Interviewer: The target is a helix-turn-helix transcriptional regulator from Bacillaceae, and the binder is a nanobody. Each chain is numbered sequentially.
Target sequence: MNSELFRFIRVSRRLTQREYAKMLVVSHGLVAQIEAGFKPLTSRTAEKVRLAFDLTDEELAEIKRVLKVVYTKAD
Starting binder sequence: EVQLVESGGGLVQPGGSLRLSCTTSTSGAVIAAIGWYRQAPGKQRELVASIGLLGRTTYADSMKGRFTISRDNARNTVFLEMNNLTTEDTAVYYCNAIALYSRGREEDYWGQGTQVTVSS

Structure prediction before any mutation:
Amino acid sequence: MNSELFRFIRVSRRLTQREYAKMLVVSHGLVAQIEAGFKPLTSRTAEKVRLAFDLTDEELAEIKRVLKVVYTKAD
Amino acid sequence: EVQLVESGGGLVQPGGSLRLSCTTSTSGAVIAAIGWYRQAPGKQRELVASIGLLGRTTYADSMKGRFTISRDNARNTVFLEMNNLTTEDTAVYYCNAIALYSRGREEDYWGQGTQVTVSS
Repeated sequence: MNSELFRFIRVSRRLTQREYAKMLVVSHGLVAQIEAGFKPLTSRTAEKVRLAFDLTDEELAEIKRVLKVVYTKAD
Repeated sequence: EVQLVESGGGLVQPGGSLRLSCTTSTSGAVIAAIGWYRQAPGKQRELVASIGLLGRTTYADSMKGRFTISRDNARNTVFLEMNNLTTEDTAVYYCNAIALYSRGREEDYWGQGTQVTVSS
């Protein structure tokens, strides 16, 4: 999981960064810094996301594929 | 760029049903979520239902069981089926899409709104 996928999961559920942080039991500042690219997404934080939203590896792989296709065309 | 076209509103009697449609078109962004909000006179706009890219749905608690959100990917269209309508459901209903661009830019796009009136 990378920072783009981390942000996508929040946005797709219509969560603010503060609401996301509450659900993940992390600080709002950590969420903001991960999404801005100032801090890496650790495996521990990534696992918190998977558990909080019951994400499967298949779902994550499909989201990654869609983001890659769309953003390669755009940029 | 995201464009939204809404349809399906109108006047119905209490207990009736309506289906709202929202057709989207986009370039350069992933549509992370599409949903319906409503705003009654004198009230704040509130989320009714939302559906994500892979079909995960969210409903406001008060709409659960009466309203169904769904999507037809072939037509890029999201539907809100509203059943057992009451006068409390009278509002302007807005389609909303959240677009996510590369480098993390998030933008909301709103339809013009469609009036739903439930009256005997």
Every binding outcome discussed here is a computational estimate from predicted interface scores, and none has been measured.

Interviewer: Two swaps in CDR3 come first: I98→L + L100→E. How does that mutant do?

Designer: It is predicted to weaken binding greatly, so the starting design remains the parent. In the parent, I98 packs against the target's V11 and R14, while L100 packs against its R7 and F8. L98 keeps only V11. E100 still touches F8 and hydrogen-bonds to Y71, but a charged side chain probably suits this largely nonpolar spot poorly. The two effects can't be separated.

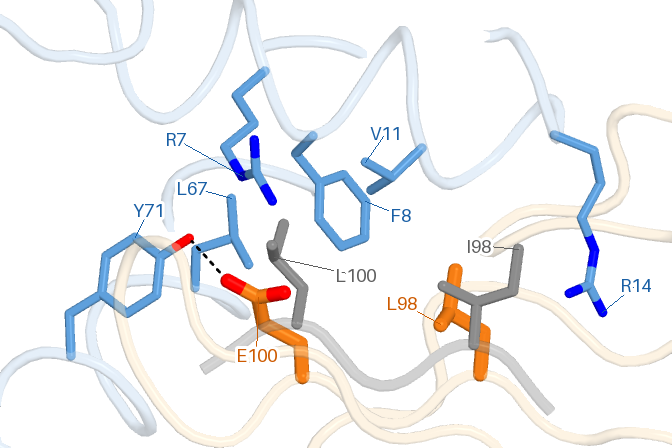
I98→L and L100→E near the target's R7, F8, V11, R14, L67 and Y71, with the old side chains gray, the new ones orange and the target's residues blue. The close-ups each come from a single predicted structure, whose polar contacts are dashed; the text counts only contacts that most of the models share.

Interviewer: Next, N96→Q + E106→S, also in CDR3?

Designer: Far inferior by the score; the parent stays. N96 hydrogen-bonds to the target's R14 through both backbone and side chain, and E106 forms salt bridges with R7 and R10. The mutant's placement is too uncertain to read new contacts from. One likely factor is that serine has no charge to pair with those arginines, though N96→Q may matter just as much.

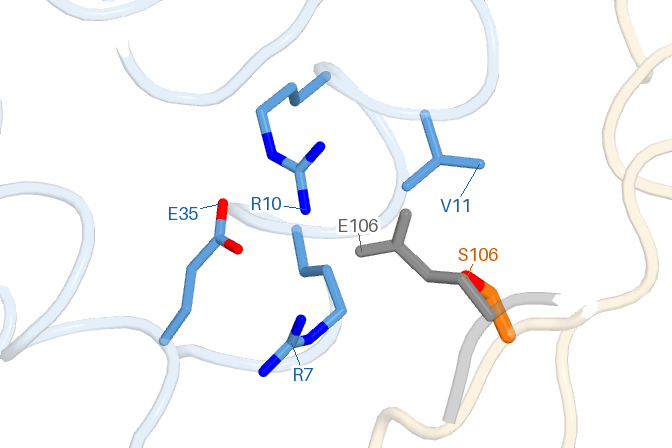
E106→S laid onto the earlier design's pose, beside the target's R7, R10, V11 and E35.

Interviewer: What if N96→Q is paired with L100→P instead?

Designer: That mutant is expected to reduce affinity severely, and it isn't carried forward. Again the modelled pose can't be trusted. At stake are N96's bonds to the target's R14, L100's packing on R7 and F8, and L100's backbone hydrogen bond to Y71. Proline has no backbone NH to offer and is smaller than leucine, which may contribute.

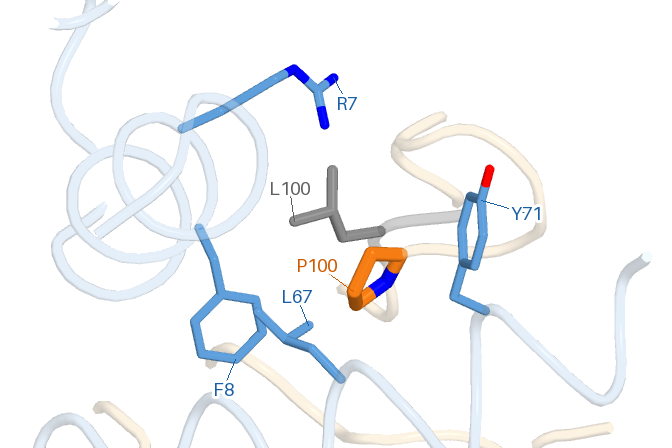
L100→P near the target's R7, F8, L67 and Y71.

Interviewer: Now a triple: L53→F in CDR2, with L100→F + S102→P in CDR3?

Designer: This one is predicted to improve binding, and it becomes the new parent. F53 keeps L53's contacts with the target's F8 and V66 and adds E62 and I63. F100 holds R7 and F8 and adds V11 and L67, though its backbone bond to Y71 goes. P102 still packs on Y71. The larger aromatic rings plausibly cover more of the nonpolar surface, but the trio is tested only together.

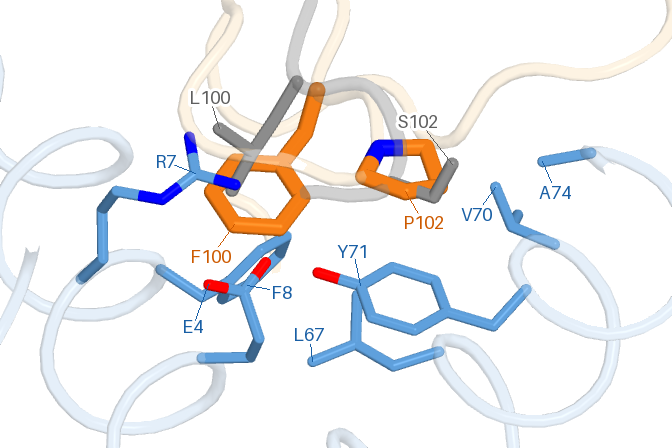
L100→F and S102→P among the target's E4, R7, F8, L67, V70, Y71 and A74.

Interviewer: Does A29→P + A32→L in CDR1, plus G52→L in CDR2, help that parent?

Designer: No, it is predicted to impair binding badly, and the parent holds. P29 loses A29's faint touch on the target's V70. L32 meets the same F8, V11 and S12 as A32 did, and L52 gains packing on S12 and R13. Meanwhile V30 lets go of F8, and A33 loses S12 and R14. Perhaps the added bulk disturbs CDR1, but no single swap can be blamed.

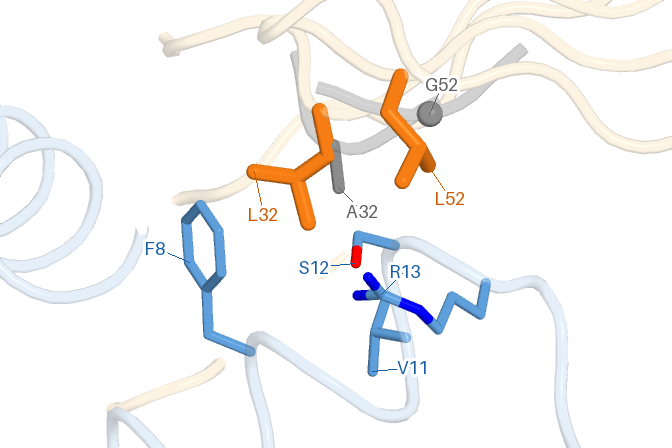
A32→L and G52→L near the target's F8, V11, S12 and R13.

Interviewer: And A32→R in CDR1 with G104→S in CDR3?

Designer: Far inferior by the score, so the parent is unchanged. A32 is a small residue against the target's F8, V11 and S12, and G104 only grazes E4 and R7. The mutant has no reliable pose. A long, charged arginine is a likely misfit where alanine sat, but the pairing leaves the share of G104→S open.

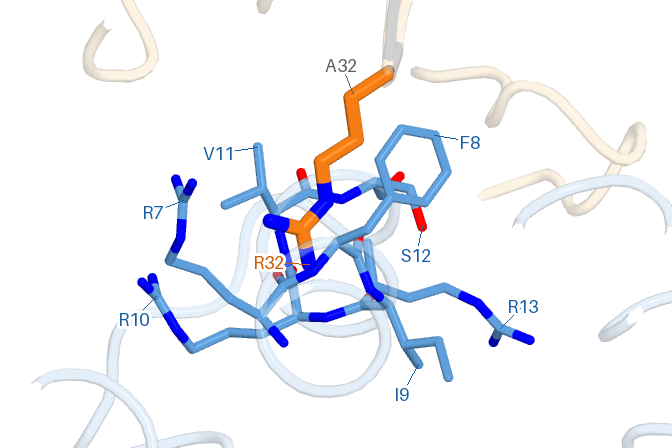
A32→R laid onto the earlier design's pose, near the target's R7, F8, I9, R10, V11, S12 and R13.

Interviewer: Take R56→Y in CDR2 with N96→T in CDR3.

Designer: Binding is predicted to weaken, and the parent stays. R56 has a salt bridge with the target's E59 but also sits close to R13, a like charge. Y56 still packs on R13 and loses the salt bridge. T96 keeps its side-chain hydrogen bond to R14 but not the backbone one. Losing charge pairing and a polar contact together may explain the drop.

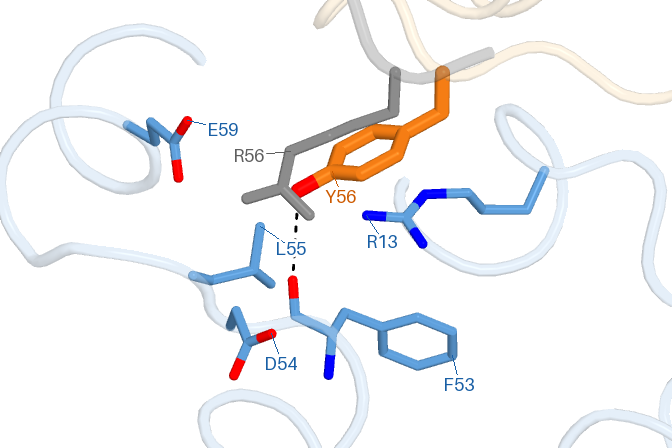
R56→Y beside the target's R13, F53, D54, L55 and E59.

Interviewer: How about L54→N in CDR2 and N96→W in CDR3?

Designer: Affinity is expected to fall sharply, so this mutant is dropped. L54 packs on the target's E59 and I63; N54 keeps E59, with a hydrogen bond, but loses I63. W96 packs on R14 without N96's hydrogen bonds, and S50 loses R14 as well. Polar asparagine probably makes a poor substitute against I63, and tryptophan can't replace N96's polar side chain, but the two losses are entangled.

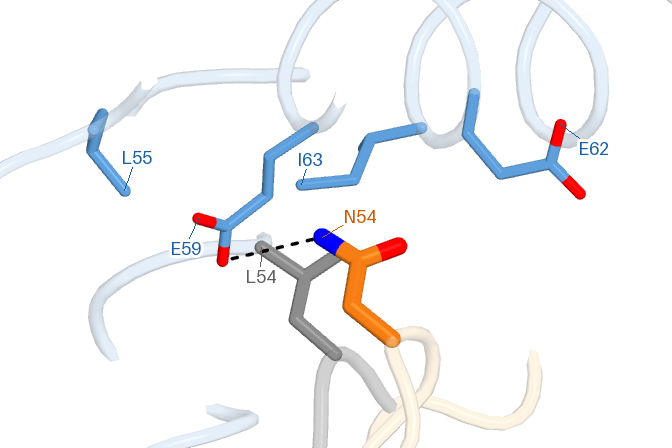
L54→N near the target's L55, E59, E62 and I63.

Interviewer: N96→T again, this time with F100→S?

Designer: Inferior by the score, and the parent survives. T96 here retains both hydrogen bonds to the target's R14. S100 trades F100's packing on R7, V11 and L67 for hydrogen bonds to Y71, keeping only F8 from the earlier set. A small polar side chain likely gives up too much nonpolar contact, although N96→T isn't cleared.

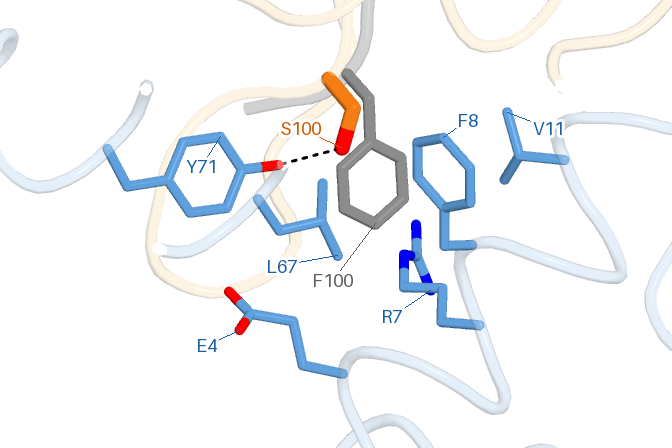
F100→S among the target's E4, R7, F8, V11, L67 and Y71.

Interviewer: What do G35→S in CDR1 and L54→R in CDR2 do?

Designer: They are predicted to weaken binding greatly, and the parent stands. S35 gains a hydrogen bond to the target's R14, where G35 made only slight contact, but S50 loses its own bond there. R54 forms a salt bridge with E62 and keeps E59, yet leaves I63. The new charge pair may not repay the lost nonpolar contact; which swap costs more is unclear.

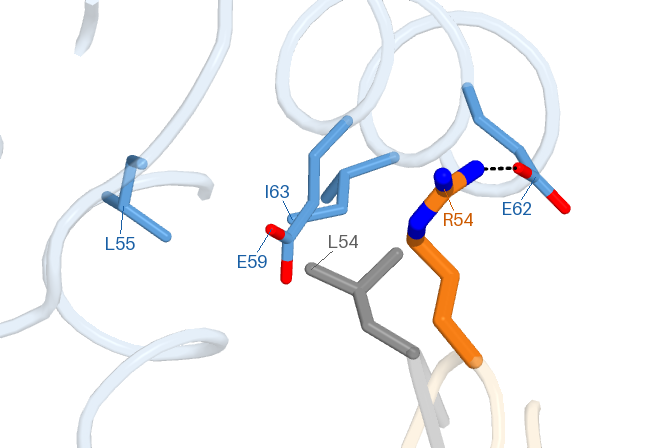
L54→R near the target's L55, E59, E62 and I63.

Interviewer: A single swap in CDR2, then: R56→D?

Designer: It is predicted to strengthen binding, and it becomes the parent. R56 pairs with the target's E59 while crowding the like-charged R13. D56 gives up E59 and forms a salt bridge with R13 instead. Turning a repulsion into an attraction is the likely reason, and since the swap is alone, the gain belongs to it.

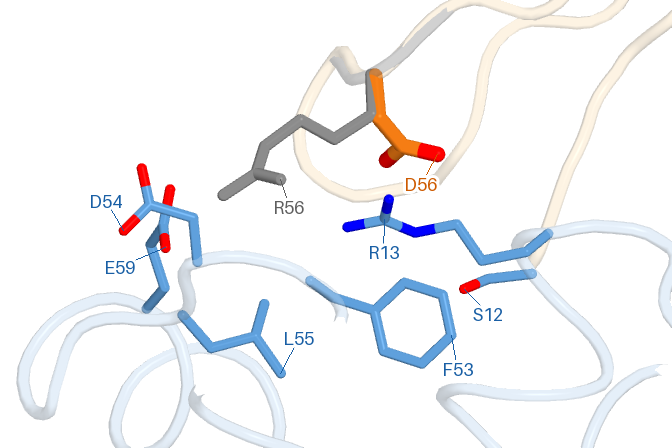
R56→D beside the target's S12, R13, F53, D54, L55 and E59.

Interviewer: Another single one: L54→Y?

Designer: This mutant is far inferior by the score, and the parent remains. Y54 packs on the same target residues as L54, E59 and I63, so the contacts don't explain the size of the fall. What the result does show is that this position is sensitive even when nothing else changes.

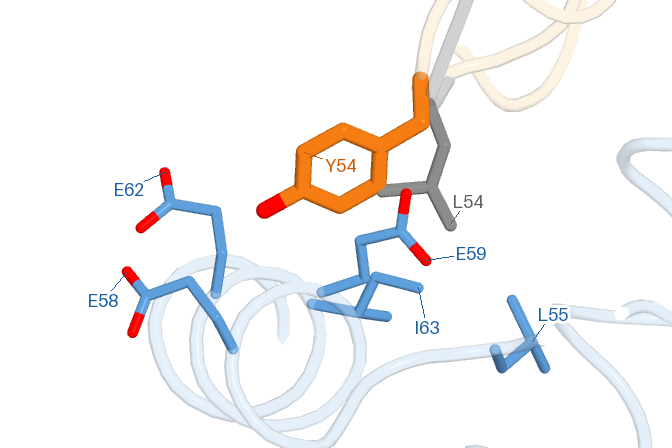
L54→Y near the target's L55, E58, E59, E62 and I63.

Interviewer: And A29→I in CDR1 with G104→S in CDR3?

Designer: It is expected to enhance affinity, and it is the new parent. I29, like A29, only grazes the target, at V70 and now Y71. S104 keeps the backbone hydrogen bond to R7 but not the one to E4. Nearby, V30 gains packing and a backbone hydrogen bond at Y71, and F100 gains a backbone bond there too. Those extra contacts may account for the gain, but neither swap can claim it.

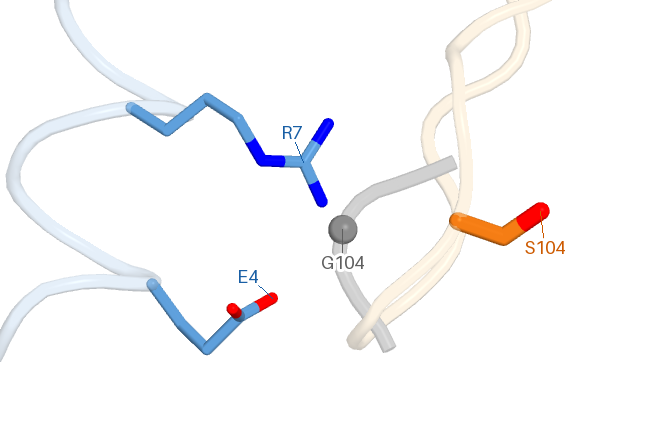
G104→S beside the target's E4 and R7.

Interviewer: D108→Y, near the end of CDR3?

Designer: Predicted binding is essentially unchanged, so the parent is kept. D108 makes only marginal contact with the target's R14, and so does Y108. A residue this peripheral probably has little to win or lose.

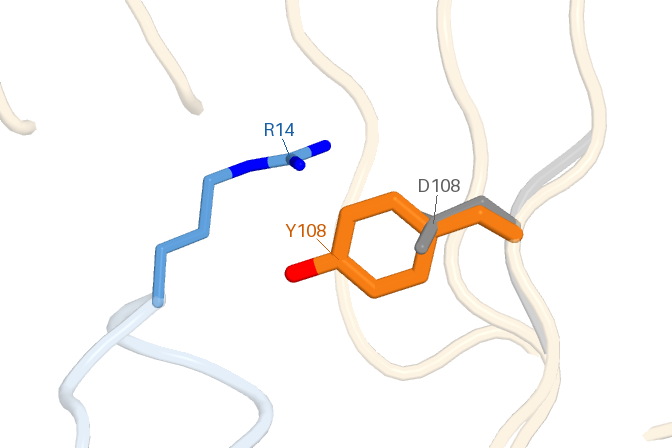
D108→Y near the target's R14.

Interviewer: If phenylalanine sits at 53, what about F53→W?

Designer: That is predicted to impair binding, and the parent stays. F53 packs on the target's F8, I63 and V66; W53 loses I63. V30 also loses L67 and both of its contacts with Y71. The larger tryptophan probably fits less well here, and this swap is tested alone.

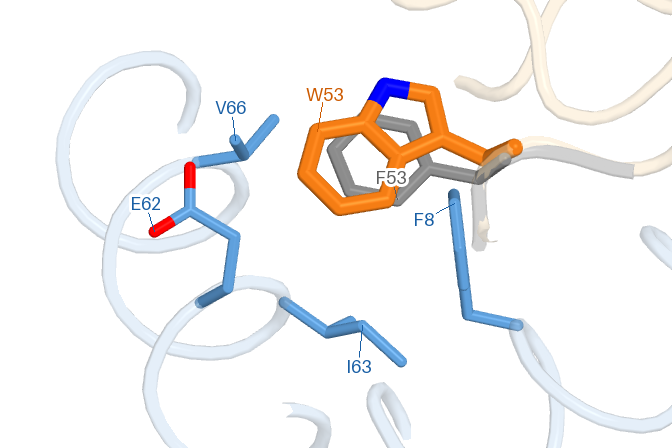
F53→W near the target's F8, E62, I63 and V66.

Interviewer: Three at once: A32→R, D56→Q and I98→K?

Designer: Affinity is expected to drop steeply, and the parent is untouched. The model can't place this mutant dependably. The parent has A32 against the target's F8 and S12, D56 in its salt bridge with R13, and I98 on V11 and R14. Glutamine gives up the charge pair, and lysine brings positive charge towards R14, so charge is a reasonable suspect, with no way to divide the blame.

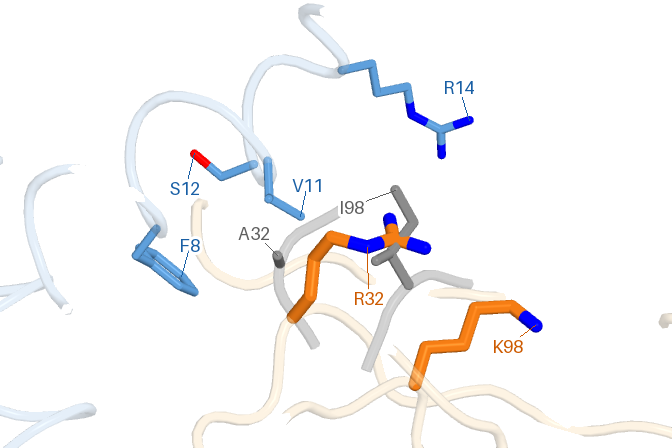
A32→R and I98→K near the target's F8, V11, S12 and R14.

Interviewer: And I29→T in CDR1 with Y101→H in CDR3?

Designer: The score barely moves, and the parent is retained. T29 gains a hydrogen bond to the target's Y71, while H101 loses Y101's packing on Y71 but keeps the backbone bond to R7. Small gains and losses may simply cancel.

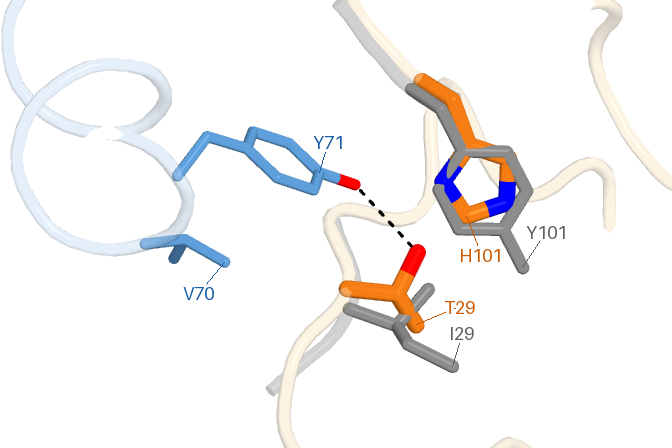
I29→T and Y101→H near the target's V70 and Y71.

Interviewer: So which design comes out on top?

Designer: The A29→I + G104→S mutant, which also carries L53→F, L100→F, S102→P and R56→D. It is predicted to bind far more strongly than the starting design.
Final binder sequence: EVQLVESGGGLVQPGGSLRLSCTTSTSGIVIAAIGWYRQAPGKQRELVASIGFLGDTTYADSMKGRFTISRDNARNTVFLEMNNLTTEDTAVYYCNAIAFYPRSREEDYWGQGTQVTVSS

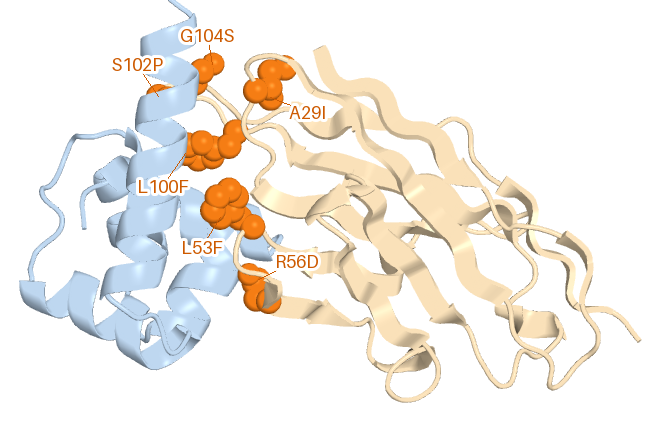
The whole final complex, with the target pale blue, the binder pale orange and the side chains that differ from the start shown as orange spheres.

Interviewer: What does this target want from a binder?

Designer: The predictions favor nonpolar side chains over its greasy patch of F8, V11, I63, V66 and L67. At binder position 100, phenylalanine is in the improved design, while glutamate, proline and serine all appear in losing mutants, always with partners. At 53, phenylalanine is favored and tryptophan, tested alone, is not. Leucine is best kept at 54: tyrosine fails alone, and asparagine and arginine fail in company.

Charge matters around the patch. An acid at 56 suits the target's R13, the clearest single gain. E106 faces R7 and is probably worth keeping, though its only replacement came with N96→Q. N96 bonds to R14, and every mutant that changes it scores worse, but never on its own.

Avoid arginine at 32, where both attempts fail alongside other swaps, and be wary of bulk there. I98 also looks worth keeping, with the same caveat. Positions 29, 101 and 108 seem more forgiving, so they offer room for change but little predicted gain from the swaps tried at 101 and 108.